Met168 stood out at this site: a flexible, greasy side chain on a loop of the target, within reach of both binder helices that formed the interface. Around it lay contrasting chemistry. Glu161 and Glu170 supplied negative charge, Lys140 supplied positive charge, and Val99, Gly100 and Leu138 offered a mostly nonpolar strand surface. The target was glycine cleavage system protein R from Myxococcia, and the binder was a 65-residue minibinder. Structures and outcomes alike were computed, not measured, so experiments could tell a different story.

Target sequence: MRSLVVTIVGPDQEGIVESLSSAVAKHGATWVESRMALLAGQFAGIFHASVPDDQAEGLCTSLKACEDRGLSVVIQDVVQDVADEVAKQEHRLARLDLVGGDRTGIVAAVSRALLDVGVNVVELETECLGAPWSGGTLFKATAILEVPEDSSLTSIQEVLEALASDLMVEIEFAVADD

Starting binder sequence: SSEIERLKGLSPEEVLAAAREYLATASADDPEVKRYMNAVRKLLRGNKELKYELFYLYDEFINSQ

Computed backbone of the complex, before any changes:
Amino acid sequence: MRSLVVTIVGPDQEGIVESLSSAVAKHGATWVESRMALLAGQFAGIFHASVPDDQAEGLCTSLKACEDRGLSVVIQDVVQDVADEVAKQEHRLARLDLVGGDRTGIVAAVSRALLDVGVNVVELETECLGAPWSGGTLFKATAILEVPEDSSLTSIQEVLEALASDLMVEIEFAVADD
Amino acid sequence: SSEIERLKGLSPEEVLAAAREYLATASADDPEVKRYMNAVRKLLRGNKELKYELFYLYDEFINSQ
């Protein structure tokens, strides 16, 4: 069995996920995990497939055929033991939620503050929302964070509250319990 | 500040109404405005609807300057 990590980007079109999943199934591979999104007319996706050794070349060929549709496909052959070992590094998961007025620089300011205290951003989702009572917009962000086990949670919370006051936004930060 | 002291004891709805009145005559150049708005923000924690209204109100104020 070989682990393949596949990245696909390009203009949105019907049937992208169906084509990928059909290729995976045709070669007896397992769809292990994935993240895929459509933003501003562009598709971007990454998925992990486990494939029999004798099917791996055929699967790669099938996936690369998507390039005929104007998609870019990058395939990485990864060692599963290394991927598992990296995922087990000494970190705690945390969630950050932010809401405030829609303005430039919020993501940059928050990400800089997190970097300065050693916190990694694993996932980030943002959106602009219309206010229920008006045509104005709000900015919301949700992030999944990796916090080093030995980091001071109180110090992180204090940095985030100072930033929230400076930006006039609300930031909620919570560490997941094991 | 005396404006922040006037917020004590108000209901969440009254706090938001006070913030609206305060901003009607304020200038974004005044550093006390942000201190006041942060005091209001902290008083409205736990009320998602009023918190969203506060952020909309502040966004309009900043963009109108």

In the starting model, binder helix 3 placed Lys34, Met37, Asn38 and Arg41 along target residues 161 to 170. Binder helix 4 laid Phe55 across Val99, Gly100, Leu138 and the Met168 loop, with Tyr52 and Tyr56 beside it on the strands. This design was the first lead.

The first variant carried N38D, in helix 3 of the binder. The original Asn38 rested on target Ser165 and its side chain hydrogen-bonded to that residue's backbone. With the replacement, computed binding went down, and the lead was kept. Asp38 still touched Ser165 and formed a hydrogen bond with it, but no longer with its backbone. The added negative charge, close to the target's own Asp166, may have been unwelcome.

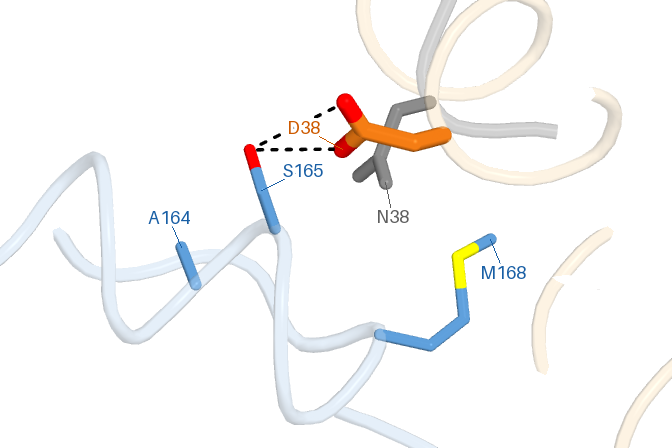
N38D, with the old side chain in gray, the new one in orange, and target residues Ala164, Ser165 and Met168 in blue. Each close-up shows one of several predicted models, with close polar atoms joined by dashes; the text follows the consensus of the predictions, so the two can differ.

Next came K51Y + Y56H, both in binder helix 4. Lys51 had lain against target Glu170 and paired with the charge of Glu172, while Tyr56 had covered Ala131, Gly136 and Leu138. The modelled interface deteriorated sharply, and neither replacement was carried forward. The model settled on no reliable placement, so new contacts could not be read. Losing the lysine's charge and the tyrosine's larger ring are both plausible causes, which this pair cannot separate.

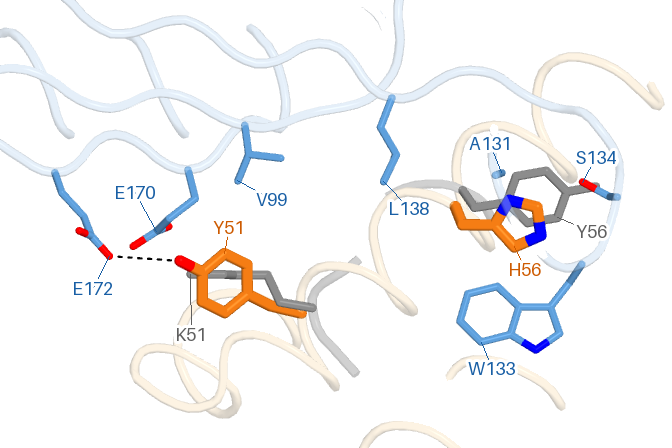
K51Y + Y56H, shown with target residues Val99, Ala131, Trp133, Ser134, Leu138, Glu170 and Glu172.

R41K tested a charge-preserving change in helix 3. Binder Arg41 had formed salt bridges with target Glu161 and Glu170, hydrogen-bonded to Ser165 and touched Met168. Computed binding was essentially unchanged, and the current lead kept its arginine. Lys41 still touched Met168 and hydrogen-bonded to the backbone of Val169, but its salt bridges were gone, as were those of binder Arg45. Binder Lys51 now paired with Glu170, which may have offset part of the loss.

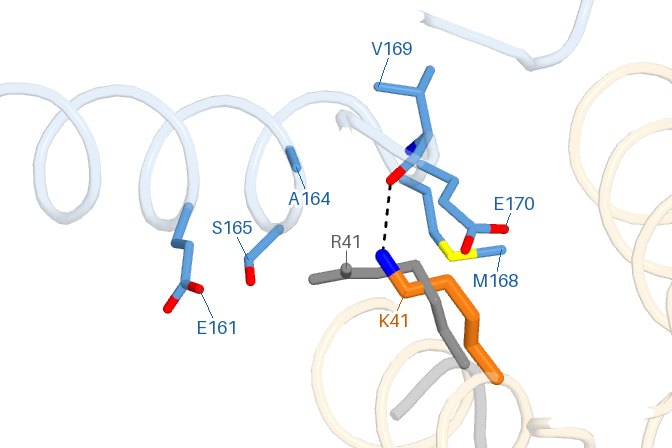
R41K, shown with target residues Glu161, Ala164, Ser165, Met168, Val169 and Glu170.

The next variant, M37I, exchanged one nonpolar helix 3 residue for another where the binder's Met37 met the target's Met168. Computed binding fell, and the methionine stayed. Ile37 still reached Met168, yet binder Arg41, Leu54 and Phe55 lost their contact with it, while Lys34 and Asn38 gained one. Isoleucine's branched, less flexible shape probably suited this spot less well.

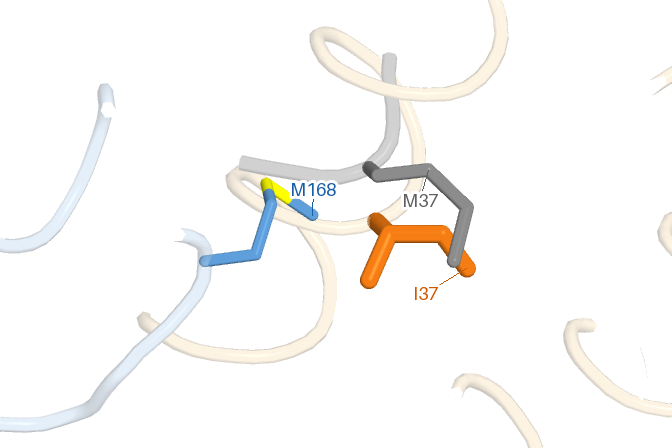
M37I, shown with target residue Met168.

V40A + K48E changed binder positions in helices 3 and 4 where neither original side chain had a steady target contact. The modelled interface held level, and the lead was left as it was. Ala40 and Glu48 made no steady contact either, which fits the flat result.

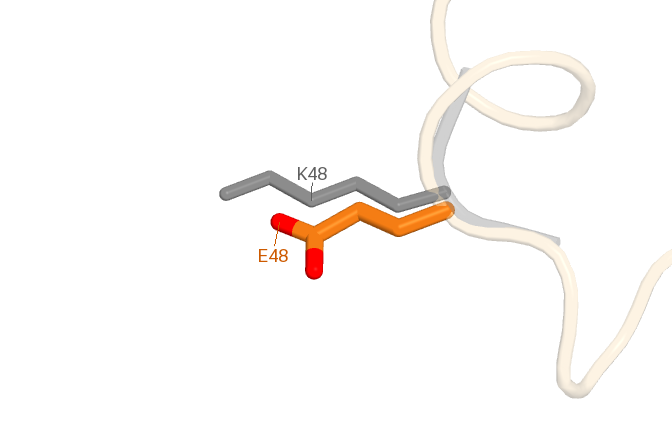
K48E, from the V40A + K48E variant, with no target residue close enough to be drawn.

Y52R + E53S altered neighbours in binder helix 4. Tyr52 had touched target Val99 and Leu138 and hydrogen-bonded to Lys140; Glu53 had rested on Trp133. The variant lowered computed binding and was set aside. Arg52 sat near Lys140, Ser53 had no steady contact, and binder Arg45 lost its salt bridges to Glu161 and Glu170, although Lys51 gained one to Glu170. Like charges at Arg52 and Lys140 probably contributed, though E53S may also have mattered.

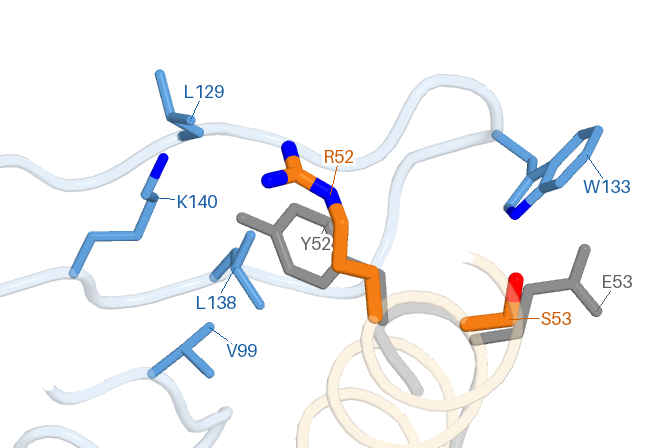
Y52R + E53S, shown with target residues Val99, Leu129, Trp133, Leu138 and Lys140.

In E53M + L54A, Glu53 again started against target Trp133, while binder Leu54 started against Met168. The modelled interface deteriorated, leaving the lead in place. Met53 kept the Trp133 contact, but Ala54 had no steady one. Binder Tyr56 also moved onto Trp133, and Tyr52 lost its hydrogen bond to Lys140. Alanine's small side chain may have left Met168 less well covered, but the two replacements were not tested apart.

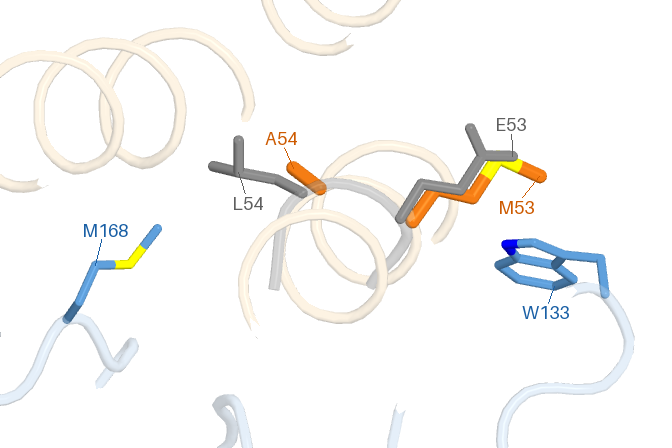
E53M + L54A, shown with target residues Trp133 and Met168.

R41I + Y56Q combined a helix 3 position with one in helix 4. Arg41 held the acidic pair Glu161 and Glu170, and Tyr56 covered Ala131, Gly136 and Leu138. Computed binding dropped steeply, and both original residues were retained. No trustworthy arrangement emerged from which to read contacts. Isoleucine cannot form arginine's salt bridges, and glutamine has no aromatic ring; either loss, or both, could have mattered.

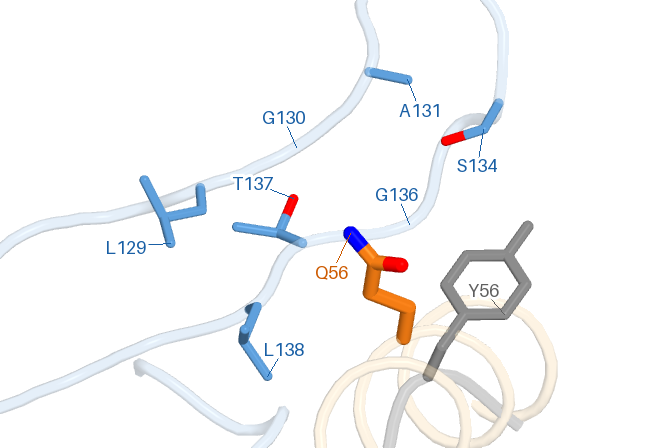
Y56Q, from the R41I + Y56Q variant, shown with target residues Leu129, Gly130, Ala131, Ser134, Gly136, Thr137 and Leu138.

M37H + F55S replaced two nonpolar binder residues that met at target Met168. Phe55 also spread over Val99, Gly100, Leu138, Val169 and Glu170. The outcome was a large fall in computed binding, so the current lead stood. The predicted placement was too uncertain to show what the new residues touched. Serine is small and polar, a poor substitute for a broad aromatic side chain, but M37H could have shared in the damage.

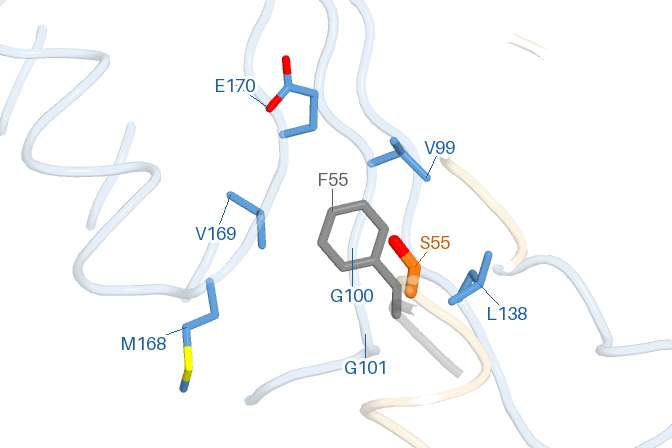
F55S, from the M37H + F55S variant, shown with target residues Val99, Gly100, Gly101, Leu138, Met168, Val169 and Glu170.

Y52E returned to the helix 4 position facing target Val99, Leu138 and Lys140, this time with a single replacement. Computed binding went up, and Glu52 became part of the new lead. The side chain kept Leu138, gave up Val99 and formed a salt bridge with Lys140. Opposite charge probably suited that lysine better than tyrosine's neutral ring.

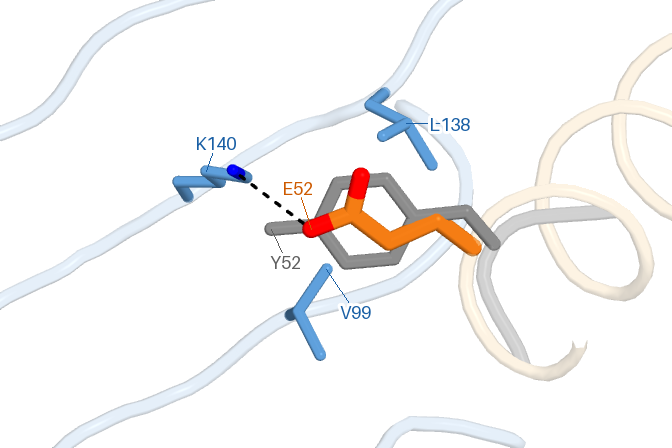
Y52E, shown with target residues Val99, Leu138 and Lys140.

Built on that lead, R41P + L54F changed both helices. Arg41 now also hydrogen-bonded to the backbone of target Val169, besides its links to Glu161, Glu170 and Ser165; Leu54 still sat against Met168. The modelled interface deteriorated badly, and the lead did not change. No dependable contacts could be assigned. Proline disrupts helices and carries no charge, so it is a likely contributor, though the bulkier Phe54 cannot be cleared.

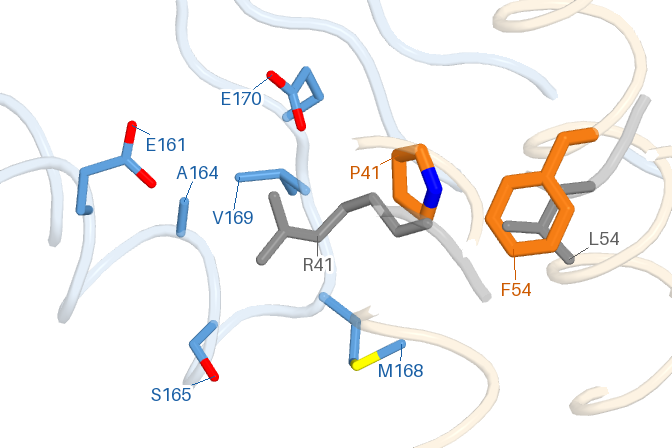
R41P + L54F, shown with target residues Glu161, Ala164, Ser165, Met168, Val169 and Glu170.

F55Q + D59F involved two helix 4 residues. Phe55 kept its broad nonpolar contact, while Asp59 touched target Gly101 and Thr137 and hydrogen-bonded to the backbones of Asp102 and Thr137. Computed binding went down by a wide margin, and both originals remained. The model gave no clear view of the new contacts. The variant exchanged an aromatic residue for a polar one and a hydrogen-bonding residue for a greasy one, and either change may have hurt.

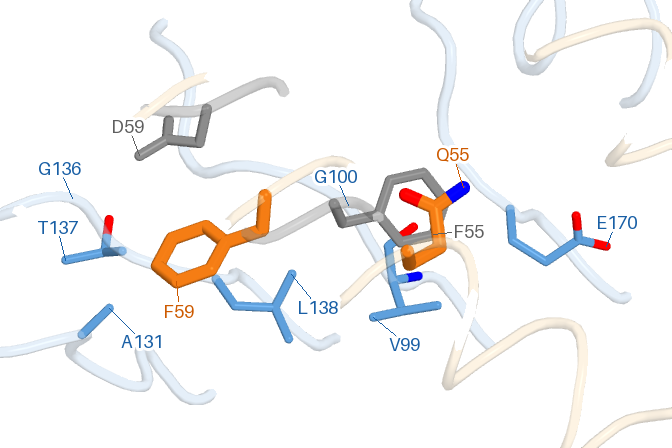
F55Q + D59F, shown with target residues Val99, Gly100, Ala131, Gly136, Thr137, Leu138 and Glu170.

With K34L + E60A, two charged binder residues became nonpolar. Lys34 had hydrogen-bonded to the backbone of target Asp166 but lay near the like-charged Arg103; Glu60 had hydrogen-bonded to the backbone of Gly135. The modelled interface improved, and both replacements entered the lead. Leu34 packed against Met168, while Ala60 made only slight contact with Ser134, Gly135 and Gly136. More nonpolar cover on Met168 may have helped, but the separate effects remain unknown.

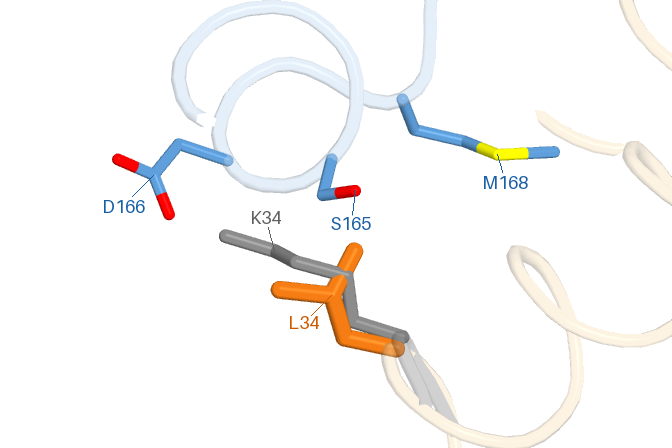
K34L, from the K34L + E60A variant, shown with target residues Ser165, Asp166 and Met168.

E53Q + F55V followed. Glu53 had no steady target contact in this lead, whereas Phe55 still spanned the strands and the Met168 loop. Computed binding fell heavily, and the variant was dropped. Gln53 touched Trp133, but Val55 lost Leu138 and Glu170 while keeping Val99, Gly100, Met168 and Val169. Binder Arg45 also lost its salt bridges. Valine's smaller side chain probably covered too little surface, although E53Q was changed alongside it.

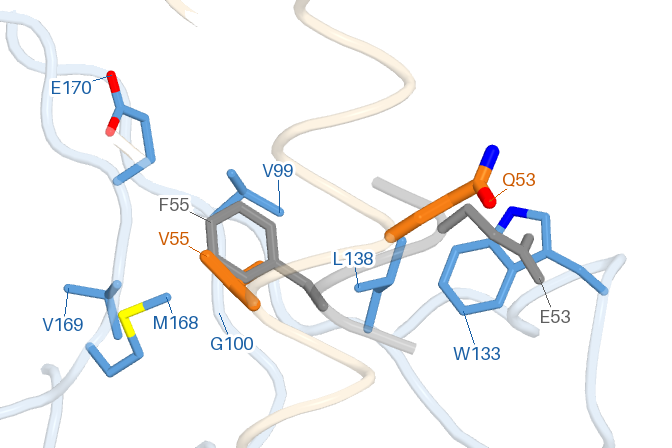
E53Q + F55V, shown with target residues Val99, Gly100, Trp133, Leu138, Met168, Val169 and Glu170.

F55W tested the same central position alone, keeping an aromatic side chain but enlarging it. The modelled interface deteriorated severely, and Phe55 was kept. The tryptophan's contacts could not be read with any assurance. Its larger ring system may simply have been too big for the space phenylalanine filled.

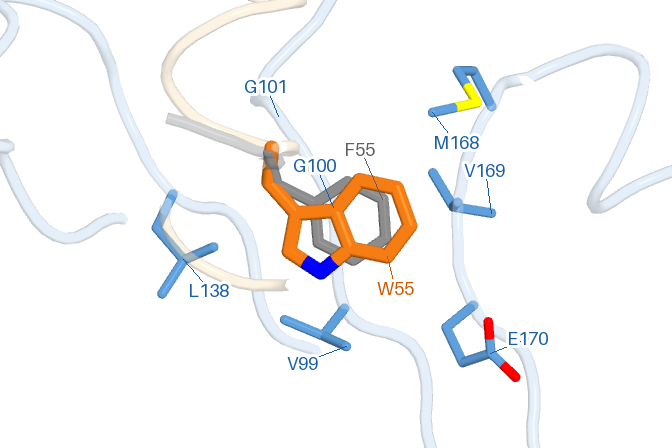
F55W, shown with target residues Val99, Gly100, Gly101, Leu138, Met168, Val169 and Glu170.

K51L + N63K changed two positions on helix 4. Lys51 rested against target Glu170, and Asn63 had no steady contact. Computed binding rose, and both replacements joined the lead. Leu51 still lay against Glu170, while Lys63 came only marginally close to Asp102 and Thr137. These contacts do not explain the gain clearly, nor show which replacement produced it.

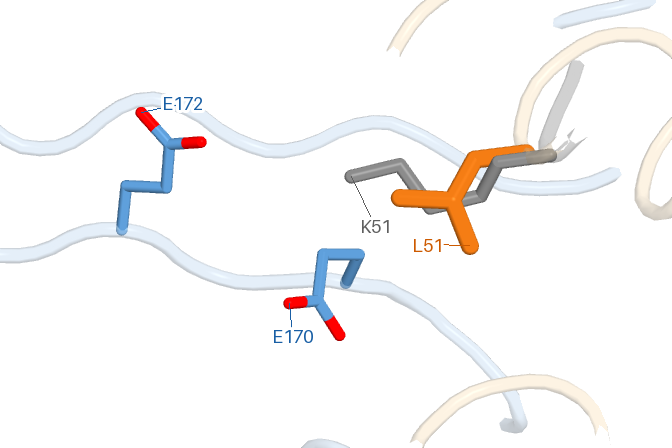
K51L, from the K51L + N63K variant, shown with target residues Glu170 and Glu172.

The overall best design was this last lead, carrying Y52E, K34L, E60A, K51L and N63K. Its computed binding was far stronger than that of the starting design.

Final binder sequence: SSEIERLKGLSPEEVLAAAREYLATASADDPEVLRYMNAVRKLLRGNKELLEELFYLYDAFIKSQ

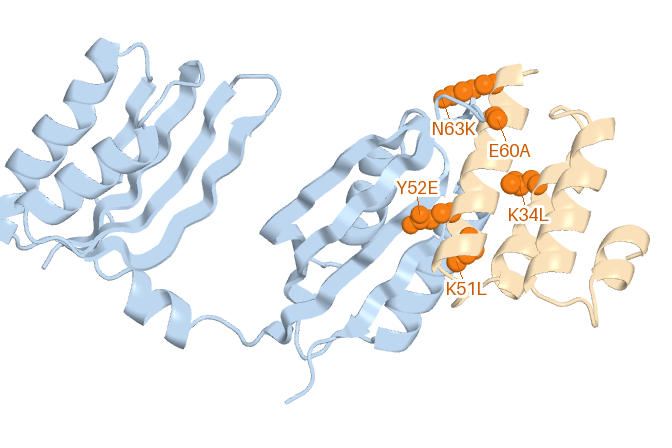
The whole final complex, with the target in pale blue, the binder in pale orange, and side chains that differ from the start as orange spheres.

Taken together, the predictions favor a binder that covers target Met168 with nonpolar side chains and places phenylalanine at position 55 against Val99, Gly100, Leu138 and the Met168 loop. Tryptophan failed there alone; serine, glutamine and valine failed only in combinations, so their individual costs are less certain. Methionine is favored over isoleucine at position 37, and leucine at 34 is promising, though it was tested only alongside E60A.

Near Lys140, position 52 favors glutamate over tyrosine, and a positive charge there looks unwise, although arginine was tried only with E53S. Facing Glu161 and Glu170, position 41 appears to tolerate either arginine or lysine; isoleucine and proline there accompanied large losses, each with a second replacement. Asparagine at 38 is preferred to aspartate beside Ser165.

Tyr56 and Asp59 are best kept for now: the first covers the Ala131, Gly136 and Leu138 surface, and the second hydrogen-bonds to the backbones of Asp102 and Thr137. Every change at either position came with a steep predicted loss, but never in isolation. Leucine at 51 is compatible with the best design, whereas tyrosine there appeared only in a failed pair. The main things to avoid are a poorly sized side chain at 55, like charge beside Lys140, and loss of nonpolar cover around Met168.